Our target was protein acetyllysine N-acetyltransferase, a bacterial protein, and the sequence shown may be one domain of it.

Target sequence: MLEVRVQQAVAWLRDADGLLVTAGAGMGVDSGLPDFRSNADLWCAYPALADAKRDFQSIVNPRAFEDEPELAWGFYGHRLQLYRETEPHPGSAILKRWSERAERGAFVFTSNVDGQFQRAGFTEDRIEEHHGSIHYLQCTEPCSSHIKSAADFVPQVDERVCRHTGPLPRCKHCGAVSRPNILMFWDSAWLSSRADAQAARRVLWLASVKRLIVLEVGAGTALPTVRRFSERHGPRVIRINAREPLIDHAIGIGLEGRALDVLTLIDAALGA

Starting binder, 69 residues: DRERIVRLLEQAIDLIRALRHHMPDVDDDDIIDLVEDMIDRRFPDLSEEEQEQLAQQVVRYLRERGLLR

Folding the sequences together gives this model.
Amino acid sequence: MLEVRVQQAVAWLRDADGLLVTAGAGMGVDSGLPDFRSNADLWCAYPALADAKRDFQSIVNPRAFEDEPELAWGFYGHRLQLYRETEPHPGSAILKRWSERAERGAFVFTSNVDGQFQRAGFTEDRIEEHHGSIHYLQCTEPCSSHIKSAADFVPQVDERVCRHTGPLPRCKHCGAVSRPNILMFWDSAWLSSRADAQAARRVLWLASVKRLIVLEVGAGTALPTVRRFSERHGPRVIRINAREPLIDHAIGIGLEGRALDVLTLIDAALGA
Amino acid sequence: DRERIVRLLEQAIDLIRALRHHMPDVDDDDIIDLVEDMIDRRFPDLSEEEQEQLAQQVVRYLRERGLLR
């Protein structure tokens, strides 16, 4: 029964001294961000990639920056513009209020690269971006371990052909093309030091928490990184998912619905 | 390949030393979980069983160097 599971979630929230928020791509869907569950979804959003015979695994790939850097930065430049322009999911405000009630606050673990938790006001030292961030750049070689903010880069994208038309970002050390500091498919070149420091802060924060609850939002099964991570931190996992809410009862409870709808339902019950 | 393994080990050693500096009592199980996460990210081409075997080898190496108990 959905109502019984909501009441269990409320009971866990009231008891918790720390909230581990685990987030996948589904959280962005309510903000109008596309969720690329198939190549058809990709090609619907970026028809020029179909014309170029680029599927998801070939464009989300470090070789794309070597082979066709203008096309790669067409895709990622457009994504960067979109994320800069998109307001955070309203459910993030709910999560932030809940974090302020808990003695140890919240820590965010996300596979998302969009920077939306930072925009929602979660502090940088409480966010782990497990796959990196579009808001940071690295050398494609890489020639160094340097990871640089993308804040000064303004993409110039011709959306009709999905190609970057202005100067490409370049590594100041060697002149090679810069790429997003995002873990891609078959990516041996990704510089992980920023994400590793974030993970270390998570371990330190978790050690301070005595009554942990995990709030899993928008985590899909196709790339199950977030789901597996959540399940290692049971037995009080609250899985919120519109399509795939099932979870072992020994590990947690599943709540079927869109993130905003379910978070709002829990929040109303918490306030009653 | 060997270059990915070397980078994994260097980063794991650096991370463990930083964690133990801040939290000397950090549980070895927490460290092992971090290593498993590093392997999942850096070796997506390996099966789950192959990743587990690599994790066991990395853990053994770290114990031999006194970084795990």

Everything I describe here, structures and outcomes alike, was computed, and no assay has tested any of it.

The first step was a single swap, leucine 15 to glutamine, in the binder's first helix. Leu15 only grazed the target's Asp196 and Ala200. When this swap was introduced into the starting design, binding to the target was predicted to decline. The modelled complex was too uncertain to give glutamine any contacts. Perhaps a polar side chain suited the spot beside Ala200 less well. The starting design stayed the incumbent.

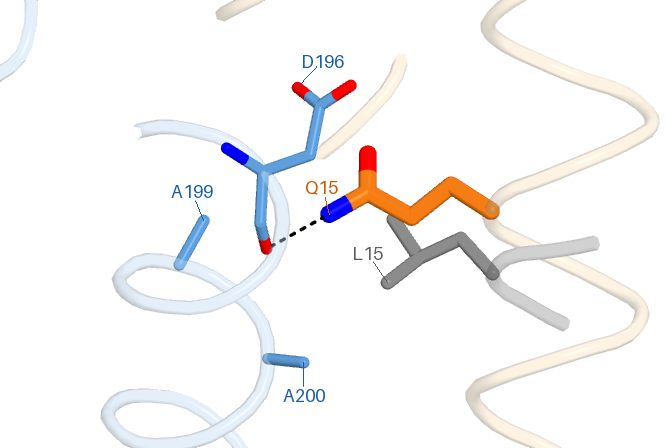
Leucine 15 to glutamine, with the old side chain in gray, the new one in orange, and the target's Asp196, Ala199 and Ala200 in blue. In every panel, a dashed line is a polar contact in that particular model; some don't hold up in repeat predictions, and the text doesn't count them.

Next came three swaps together: arginine 4 to methionine in helix 1, and aspartate 37 to alanine and arginine 42 to lysine in helix 2. Arg4 lightly touched the target's Ser188. Asp37 lay against His130 and formed salt bridges with Arg202 and Arg232. Arg42 made slight contact with Trp190 and Ser192. Put simply, the trio was predicted to make the binder stick far less tightly than the incumbent, which was kept. No reliable contacts came out of the model. Alanine cannot pair with two arginines, which may have mattered, but the swaps were not separated.

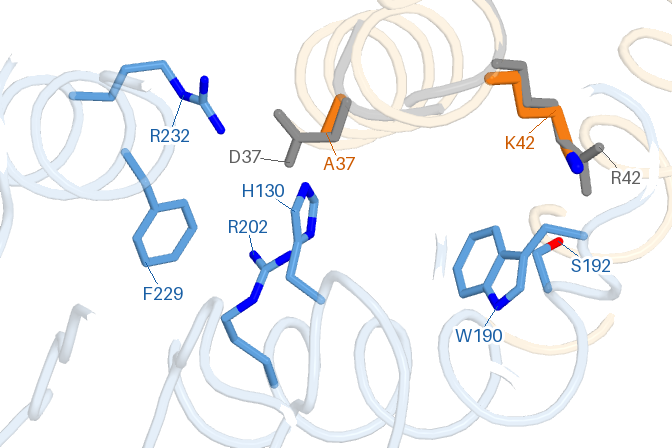
Aspartate 37 to alanine and arginine 42 to lysine, laid onto the earlier design's pose, near the target's His130, Trp190, Ser192, Arg202, Phe229 and Arg232.

Then another trio: arginine 4 to threonine, leucine 34 to phenylalanine and arginine 41 to glutamine. Arg4 was the light touch on Ser188, and Leu34, in helix 2, rested on the target's Val203. Arg41, also in helix 2, was far busier. It hydrogen-bonded to the backbone of His130, lay against His130, His131, Leu183 and Trp190, and formed a salt bridge with Asp196. Adding these swaps was expected to make binding much weaker, so the incumbent stood. The new side chains could not be placed with confidence. Glutamine has no charge to offer Asp196, a plausible part of the loss, though any of the three could have contributed.

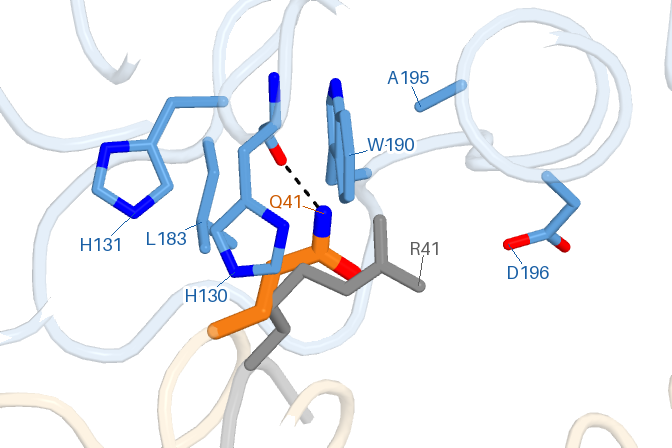
Arginine 41 to glutamine, with the target's His130, His131, Leu183, Trp190, Ala195 and Asp196.

The following step tested position 34 by itself: leucine 34 to serine, removing the side chain that sat on Val203. The model said this swap would weaken the interface severely, and the incumbent remained. It gave no trustworthy contacts for serine. The likely reason is size and polarity: serine is small and polar, and offers little to a greasy valine.

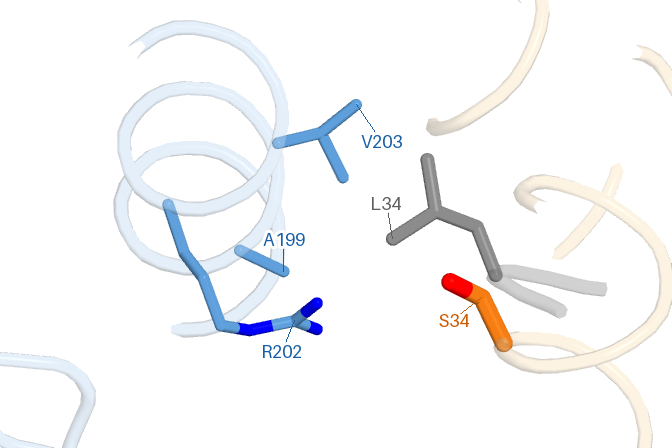
Leucine 34 to serine, with the target's Ala199, Arg202 and Val203.

We moved to helix 1 for arginine 7 to phenylalanine. Arg7 hydrogen-bonded to the backbone of the target's Ser188. With phenylalanine introduced into the incumbent, predicted binding declined sharply, and the swap was dropped. The modelled pose was too unsure to show what phenylalanine did. Its side chain cannot form the hydrogen bond arginine made, which probably explains at least some of the drop.

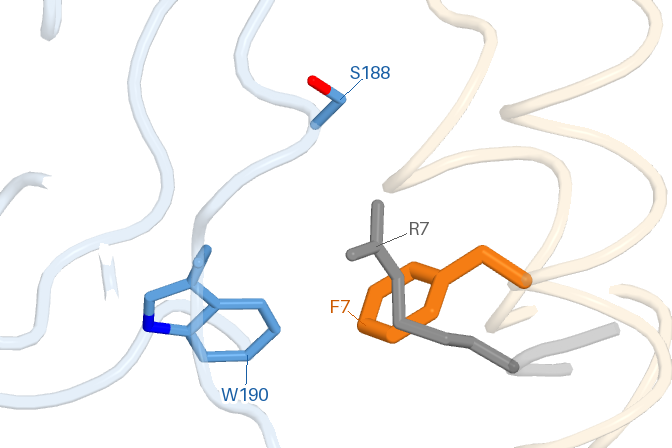
Arginine 7 to phenylalanine, with the target's Ser188 and Trp190.

Next was aspartate 45 to threonine, in the loop after helix 2. Asp45 had only a glancing contact with the target's Trp186. Put simply, this swap was predicted to make the binder hold the target more tightly, and it became the new incumbent. Threonine itself made no steady contact. Elsewhere, Arg42 gained a hydrogen bond to the backbone of Asp187, while Asp37 no longer lay against His130. The Arg42 bond may have helped, but the contacts do not really account for the gain.

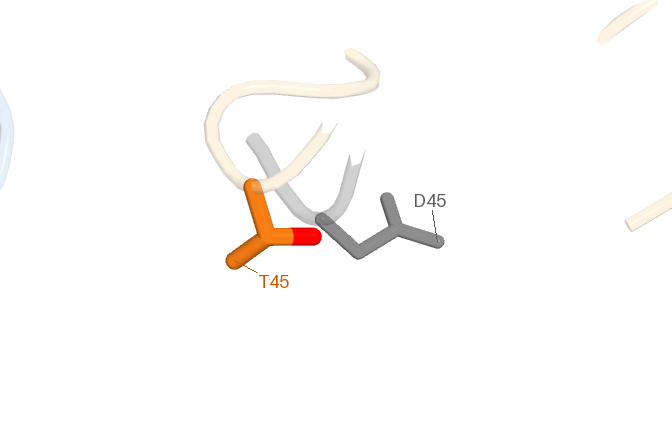
Aspartate 45 to threonine, with the old binder laid onto the new pose; no target residue is close enough to be drawn.

On that background came aspartate 37 to isoleucine, with glutamate 48 to tyrosine and glutamine 51 to arginine in helix 3. Asp37 still held its salt bridges with Arg202 and Arg232. Glu48 had one with the target's Arg228, which Gln51 just reached. Adding all three was predicted to make binding far weaker, and the incumbent was retained. No dependable new contacts emerged. Two acids had gone and a positive charge had been added near the target's arginines, so charge is a reasonable suspect, though not a proven one.

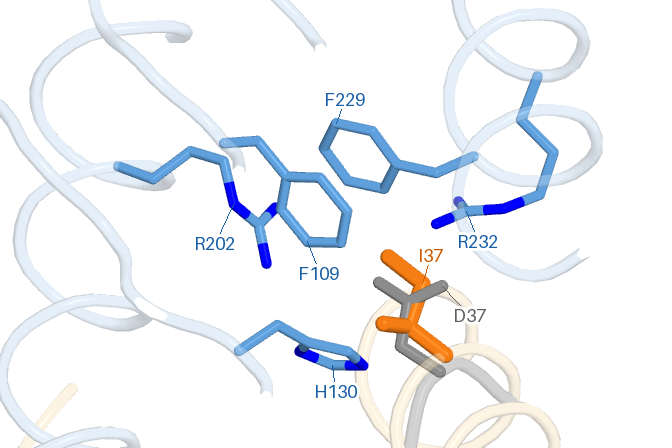
Aspartate 37 to isoleucine, laid onto the earlier design's pose, with the target's Phe109, His130, Arg202, Phe229 and Arg232.

Another triple followed: glutamine 11 to lysine, arginine 41 to threonine and arginine 42 to glutamine. Gln11, in helix 1, hydrogen-bonded to Ser192. Arg41 kept its broad set of contacts, including the Asp196 salt bridge, and Arg42 hydrogen-bonded to the backbones of Asp187 and Trp190. The model said these swaps would badly weaken the interface, so none was carried forward. Their contacts could not be resolved. Threonine is shorter than arginine and uncharged, so the Asp196 pairing was probably lost, but the blame cannot be divided.

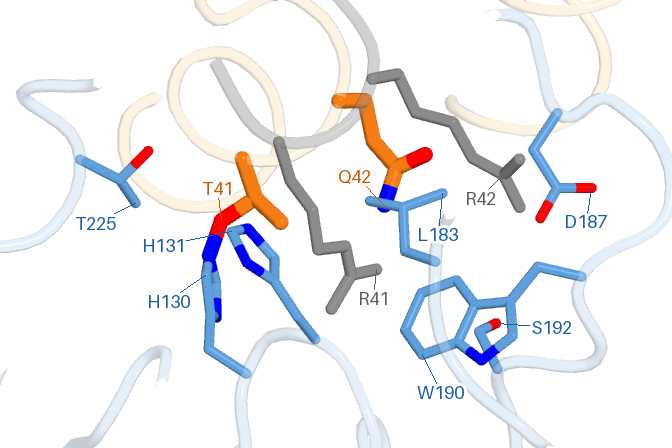
Arginine 41 to threonine and arginine 42 to glutamine, with the target's His130, His131, Leu183, Asp187, Trp190, Ser192 and Thr225.

Then aspartate 37 was swapped alone, to arginine, reversing the charge that paired with Arg202 and Arg232. When this went into the incumbent, binding was predicted to decline, and the incumbent stayed. This time the model gave a readable pose. Arg37 lay against the target's Phe229, with its charge close to that of Arg232. Leu34 picked up Ala199 and Glu36 a salt bridge with Arg232, while Arg4 lost Ser188 and Arg42 lost its bond to the Trp190 backbone. Repulsion between like charges is the likely problem.

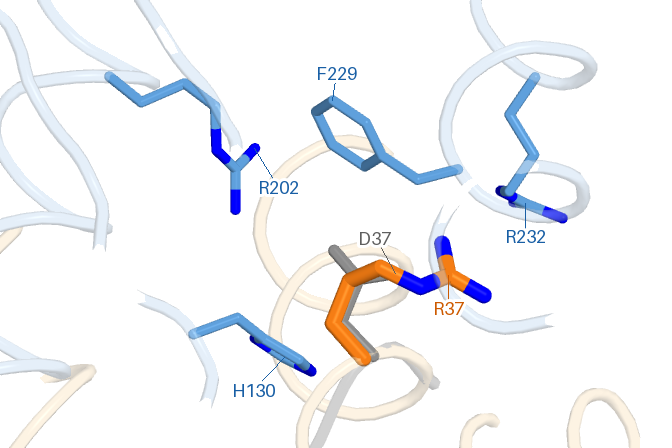
Aspartate 37 to arginine, with the target's His130, Arg202, Phe229 and Arg232.

Position 42 got its own test next: arginine 42 to methionine, replacing the side chain bonded to the backbones of Asp187 and Trp190. Put simply, methionine was predicted to make the binder stick far less tightly, and the incumbent held. The pose was too uncertain to read. Methionine cannot make those hydrogen bonds, which probably cost binding.

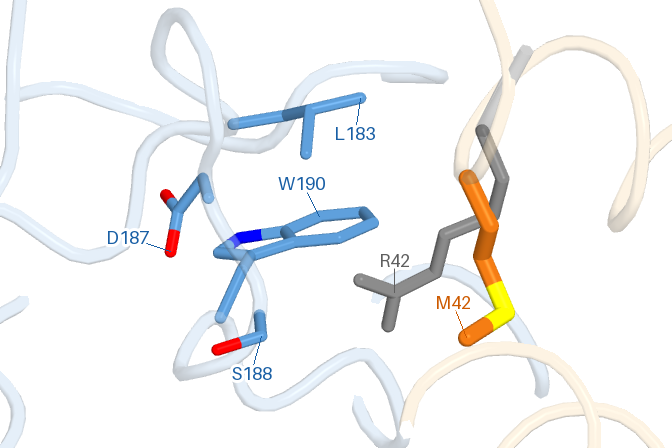
Arginine 42 to methionine, with the target's Leu183, Asp187, Ser188 and Trp190.

Two swaps came next: histidine 22 to isoleucine, at the end of helix 1, and proline 44 to phenylalanine, in the loop after helix 2. His22 brushed the target's Leu204, and Pro44 sat on Leu223. Adding the pair was expected to make binding tighter, and both were carried forward. Ile22 lightly touched Ala200 as well as Leu204, and Phe44 covered both Phe185 and Leu223. More greasy surface against greasy neighbors is the likely benefit, though the two swaps were never separated.

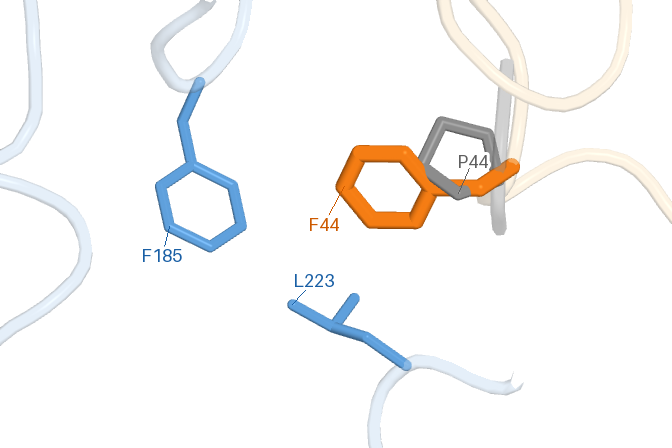
Proline 44 to phenylalanine, with the target's Phe185 and Leu223.

That new phenylalanine was soon changed again, in a pair: arginine 41 to aspartate and phenylalanine 44 to serine. Arg41 still had its contacts with His130, His131, Leu183, Trp190 and Asp196, and Phe44 those with Phe185 and Leu223. The model said the pair would weaken the interface greatly, and the incumbent was kept. Neither new residue could be placed confidently. Aspartate would bring a negative charge toward the target's own Asp196, a likely contributor alongside the loss of phenylalanine's bulk.

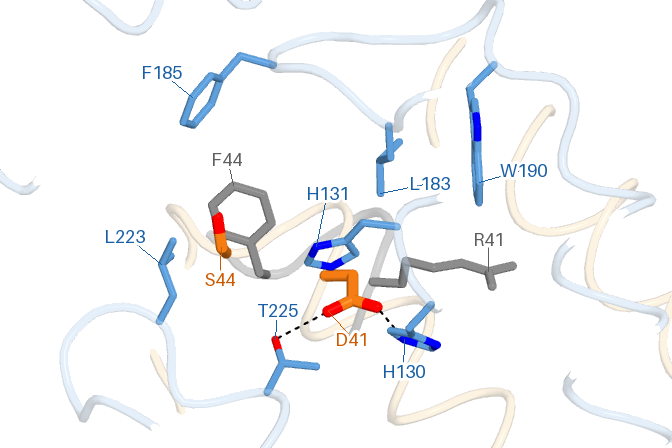
Arginine 41 to aspartate and phenylalanine 44 to serine, with the target's His130, His131, Leu183, Phe185, Trp190, Leu223 and Thr225.

Next, leucine 15 to phenylalanine, aspartate 37 to leucine and methionine 38 to alanine. Leu15 rested on Asp196, Asp37 held Arg202 and Arg232, and Met38, in helix 2, only skimmed Asp196. With all three in the incumbent, predicted binding held about steady, and the incumbent was not replaced. Phe15 reached Asp196 and Ala200, Leu37 lay on Phe229, and Ala38 touched nothing steadily. Met23 gained Val203, while Gln11 lost its packing on Ser192 and Leu19 its contact with Val203. Asp33 and Glu36 both formed salt bridges with Arg232, which perhaps offset the loss of Asp37.

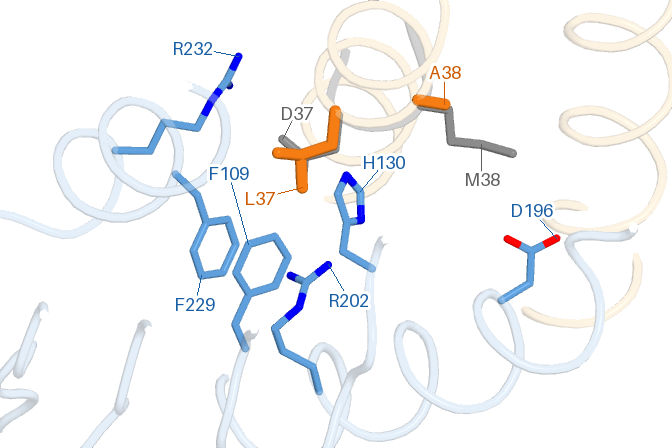
Aspartate 37 to leucine and methionine 38 to alanine, with the target's Phe109, His130, Asp196, Arg202, Phe229 and Arg232.

Position 37 then returned alone, as aspartate 37 to serine, again replacing the partner of Arg202 and Arg232. Put simply, serine was predicted to make the binder stick much less tightly, so aspartate stayed. Serine's side chain hydrogen-bonded to Arg232, and its backbone to His130. Ile22 gained Leu204, Met23 gained Ala207, and Asp33 paired with Arg232. Against that, Gln11 lost the Trp190 backbone, Leu34 lost Val203 and Arg41 lost the His130 backbone. Losing a full negative charge probably hurt, but the contacts alone do not explain so large a drop.

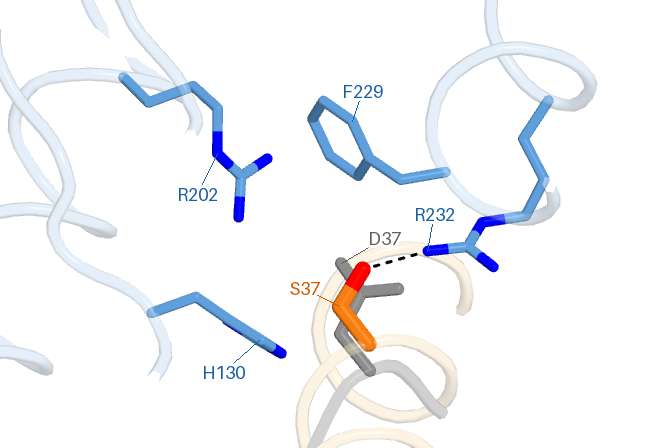
Aspartate 37 to serine, with the target's His130, Arg202, Phe229 and Arg232.

A subtle swap followed: glutamine 11 to asparagine, the same chemistry on a shorter side chain. Gln11 hydrogen-bonded to Ser192 and to the backbone of Trp190, and lay against Ser192. Adding asparagine was expected to make binding tighter, and it became the incumbent. Yet Asn11 kept only the Ser192 hydrogen bond. Fewer contacts with a better prediction is a result the contacts do not explain.

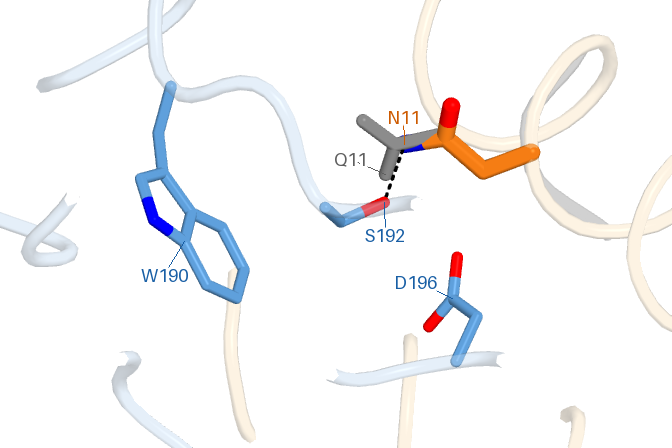
Glutamine 11 to asparagine, with the target's Trp190, Ser192 and Asp196.

Then valine 26 to isoleucine, in the loop after helix 1, with glutamate 48 to leucine and valine 58 to alanine in helix 3. Val26 just met Val203, while Glu48 and Val58 had no steady contact. The model said this trio would strengthen the interface, and all three were carried forward. Ile26 still only met Val203, Leu48 lay against Arg228, and Ala58 stayed clear of the target. Leu19 gained Leu204, Met23 gained Ala207 and Arg42 gained packing on Trp190, while Asp40 lost a salt bridge with Arg228. The added greasy contacts may have helped, but no single swap can claim the gain.

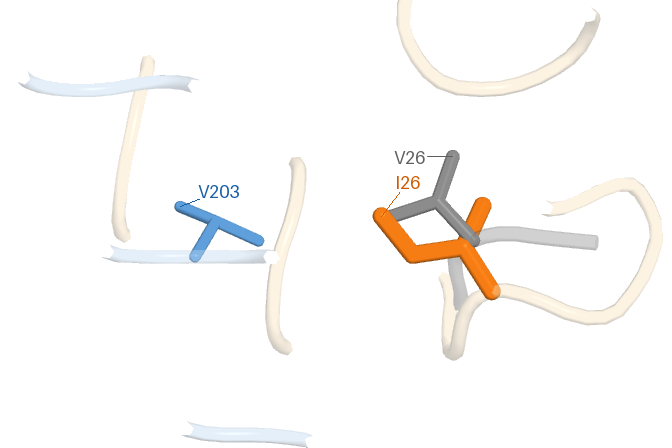
Valine 26 to isoleucine, with the target's Val203.

The next step combined leucine 15 to tryptophan, leucine 19 to arginine and aspartate 33 to glutamate. Leu15 lay on Asp196 and Ala200, Leu19 on Ala200 and Leu204, and Asp33, in helix 2, just touched Arg232. When the three entered the incumbent, binding was predicted to decline steeply, and they were rejected. No clear contacts could be assigned. A charged arginine facing Ala200 and Leu204 is a plausible culprit, but the swaps were tested only together.

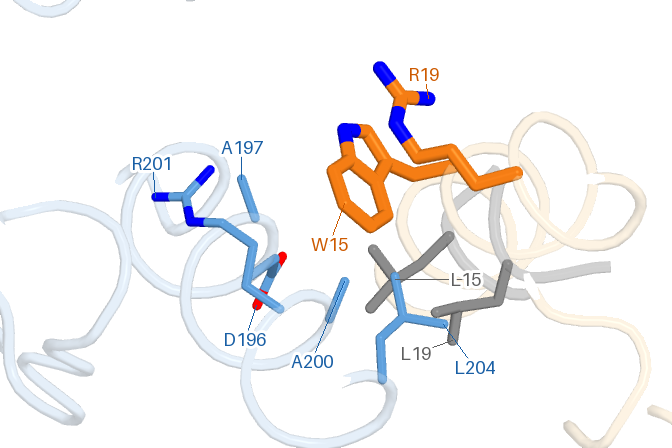
Leucine 15 to tryptophan and leucine 19 to arginine, laid onto the earlier design's pose, with the target's Asp196, Ala197, Ala200, Arg201 and Leu204.

That was where the run ended. The overall best was the incumbent carrying isoleucine 26, leucine 48 and alanine 58 on top of the earlier gains, and it was predicted to bind far better than the start.

Best design: DRERIVRLLENAIDLIRALRHIMPDIDDDDIIDLVEDMIDRRFFTLSLEEQEQLAQQAVRYLRERGLLR

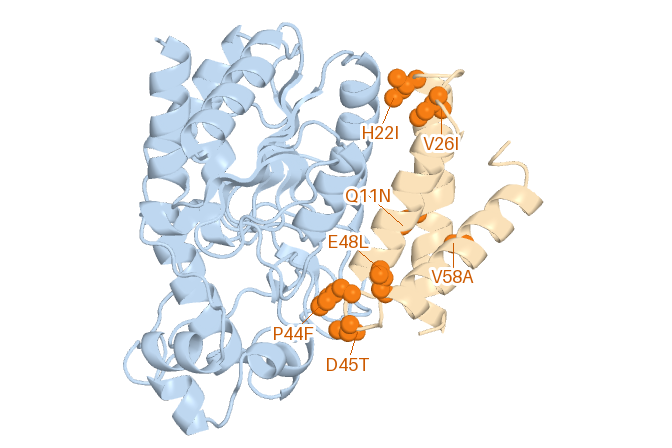
The whole complex of the best design, with the target in pale blue, the binder in pale orange, and side chains that differ from the start as orange spheres.

So what did this target seem to want? The predictions favored arginine at 7 and 42, where long, hydrogen-bonding side chains reached the target's backbone; the single swaps to phenylalanine and methionine both fared far worse. They also favored arginine at 41, beside Asp196, though every replacement there came with other swaps. At 37 they favored aspartate, facing Arg202 and Arg232. Serine and arginine alone both lost ground, and only a triple containing leucine broke even.

Along the greasy strip of Ala200, Val203 and Leu204, the predictions favored leucine at 34 and probably at 15 and 19. Serine at 34 and glutamine at 15 each did worse alone. Phenylalanine at 44 and leucine at 48 looked promising against Phe185, Leu223 and Arg228, but both arrived in company. Asparagine at 11 and threonine at 45 were favored on their own, for reasons the contacts leave open. What the predictions advise against is putting polar groups on the greasy strip, trading away the arginines that reach the backbone, or setting like charges against the target's own.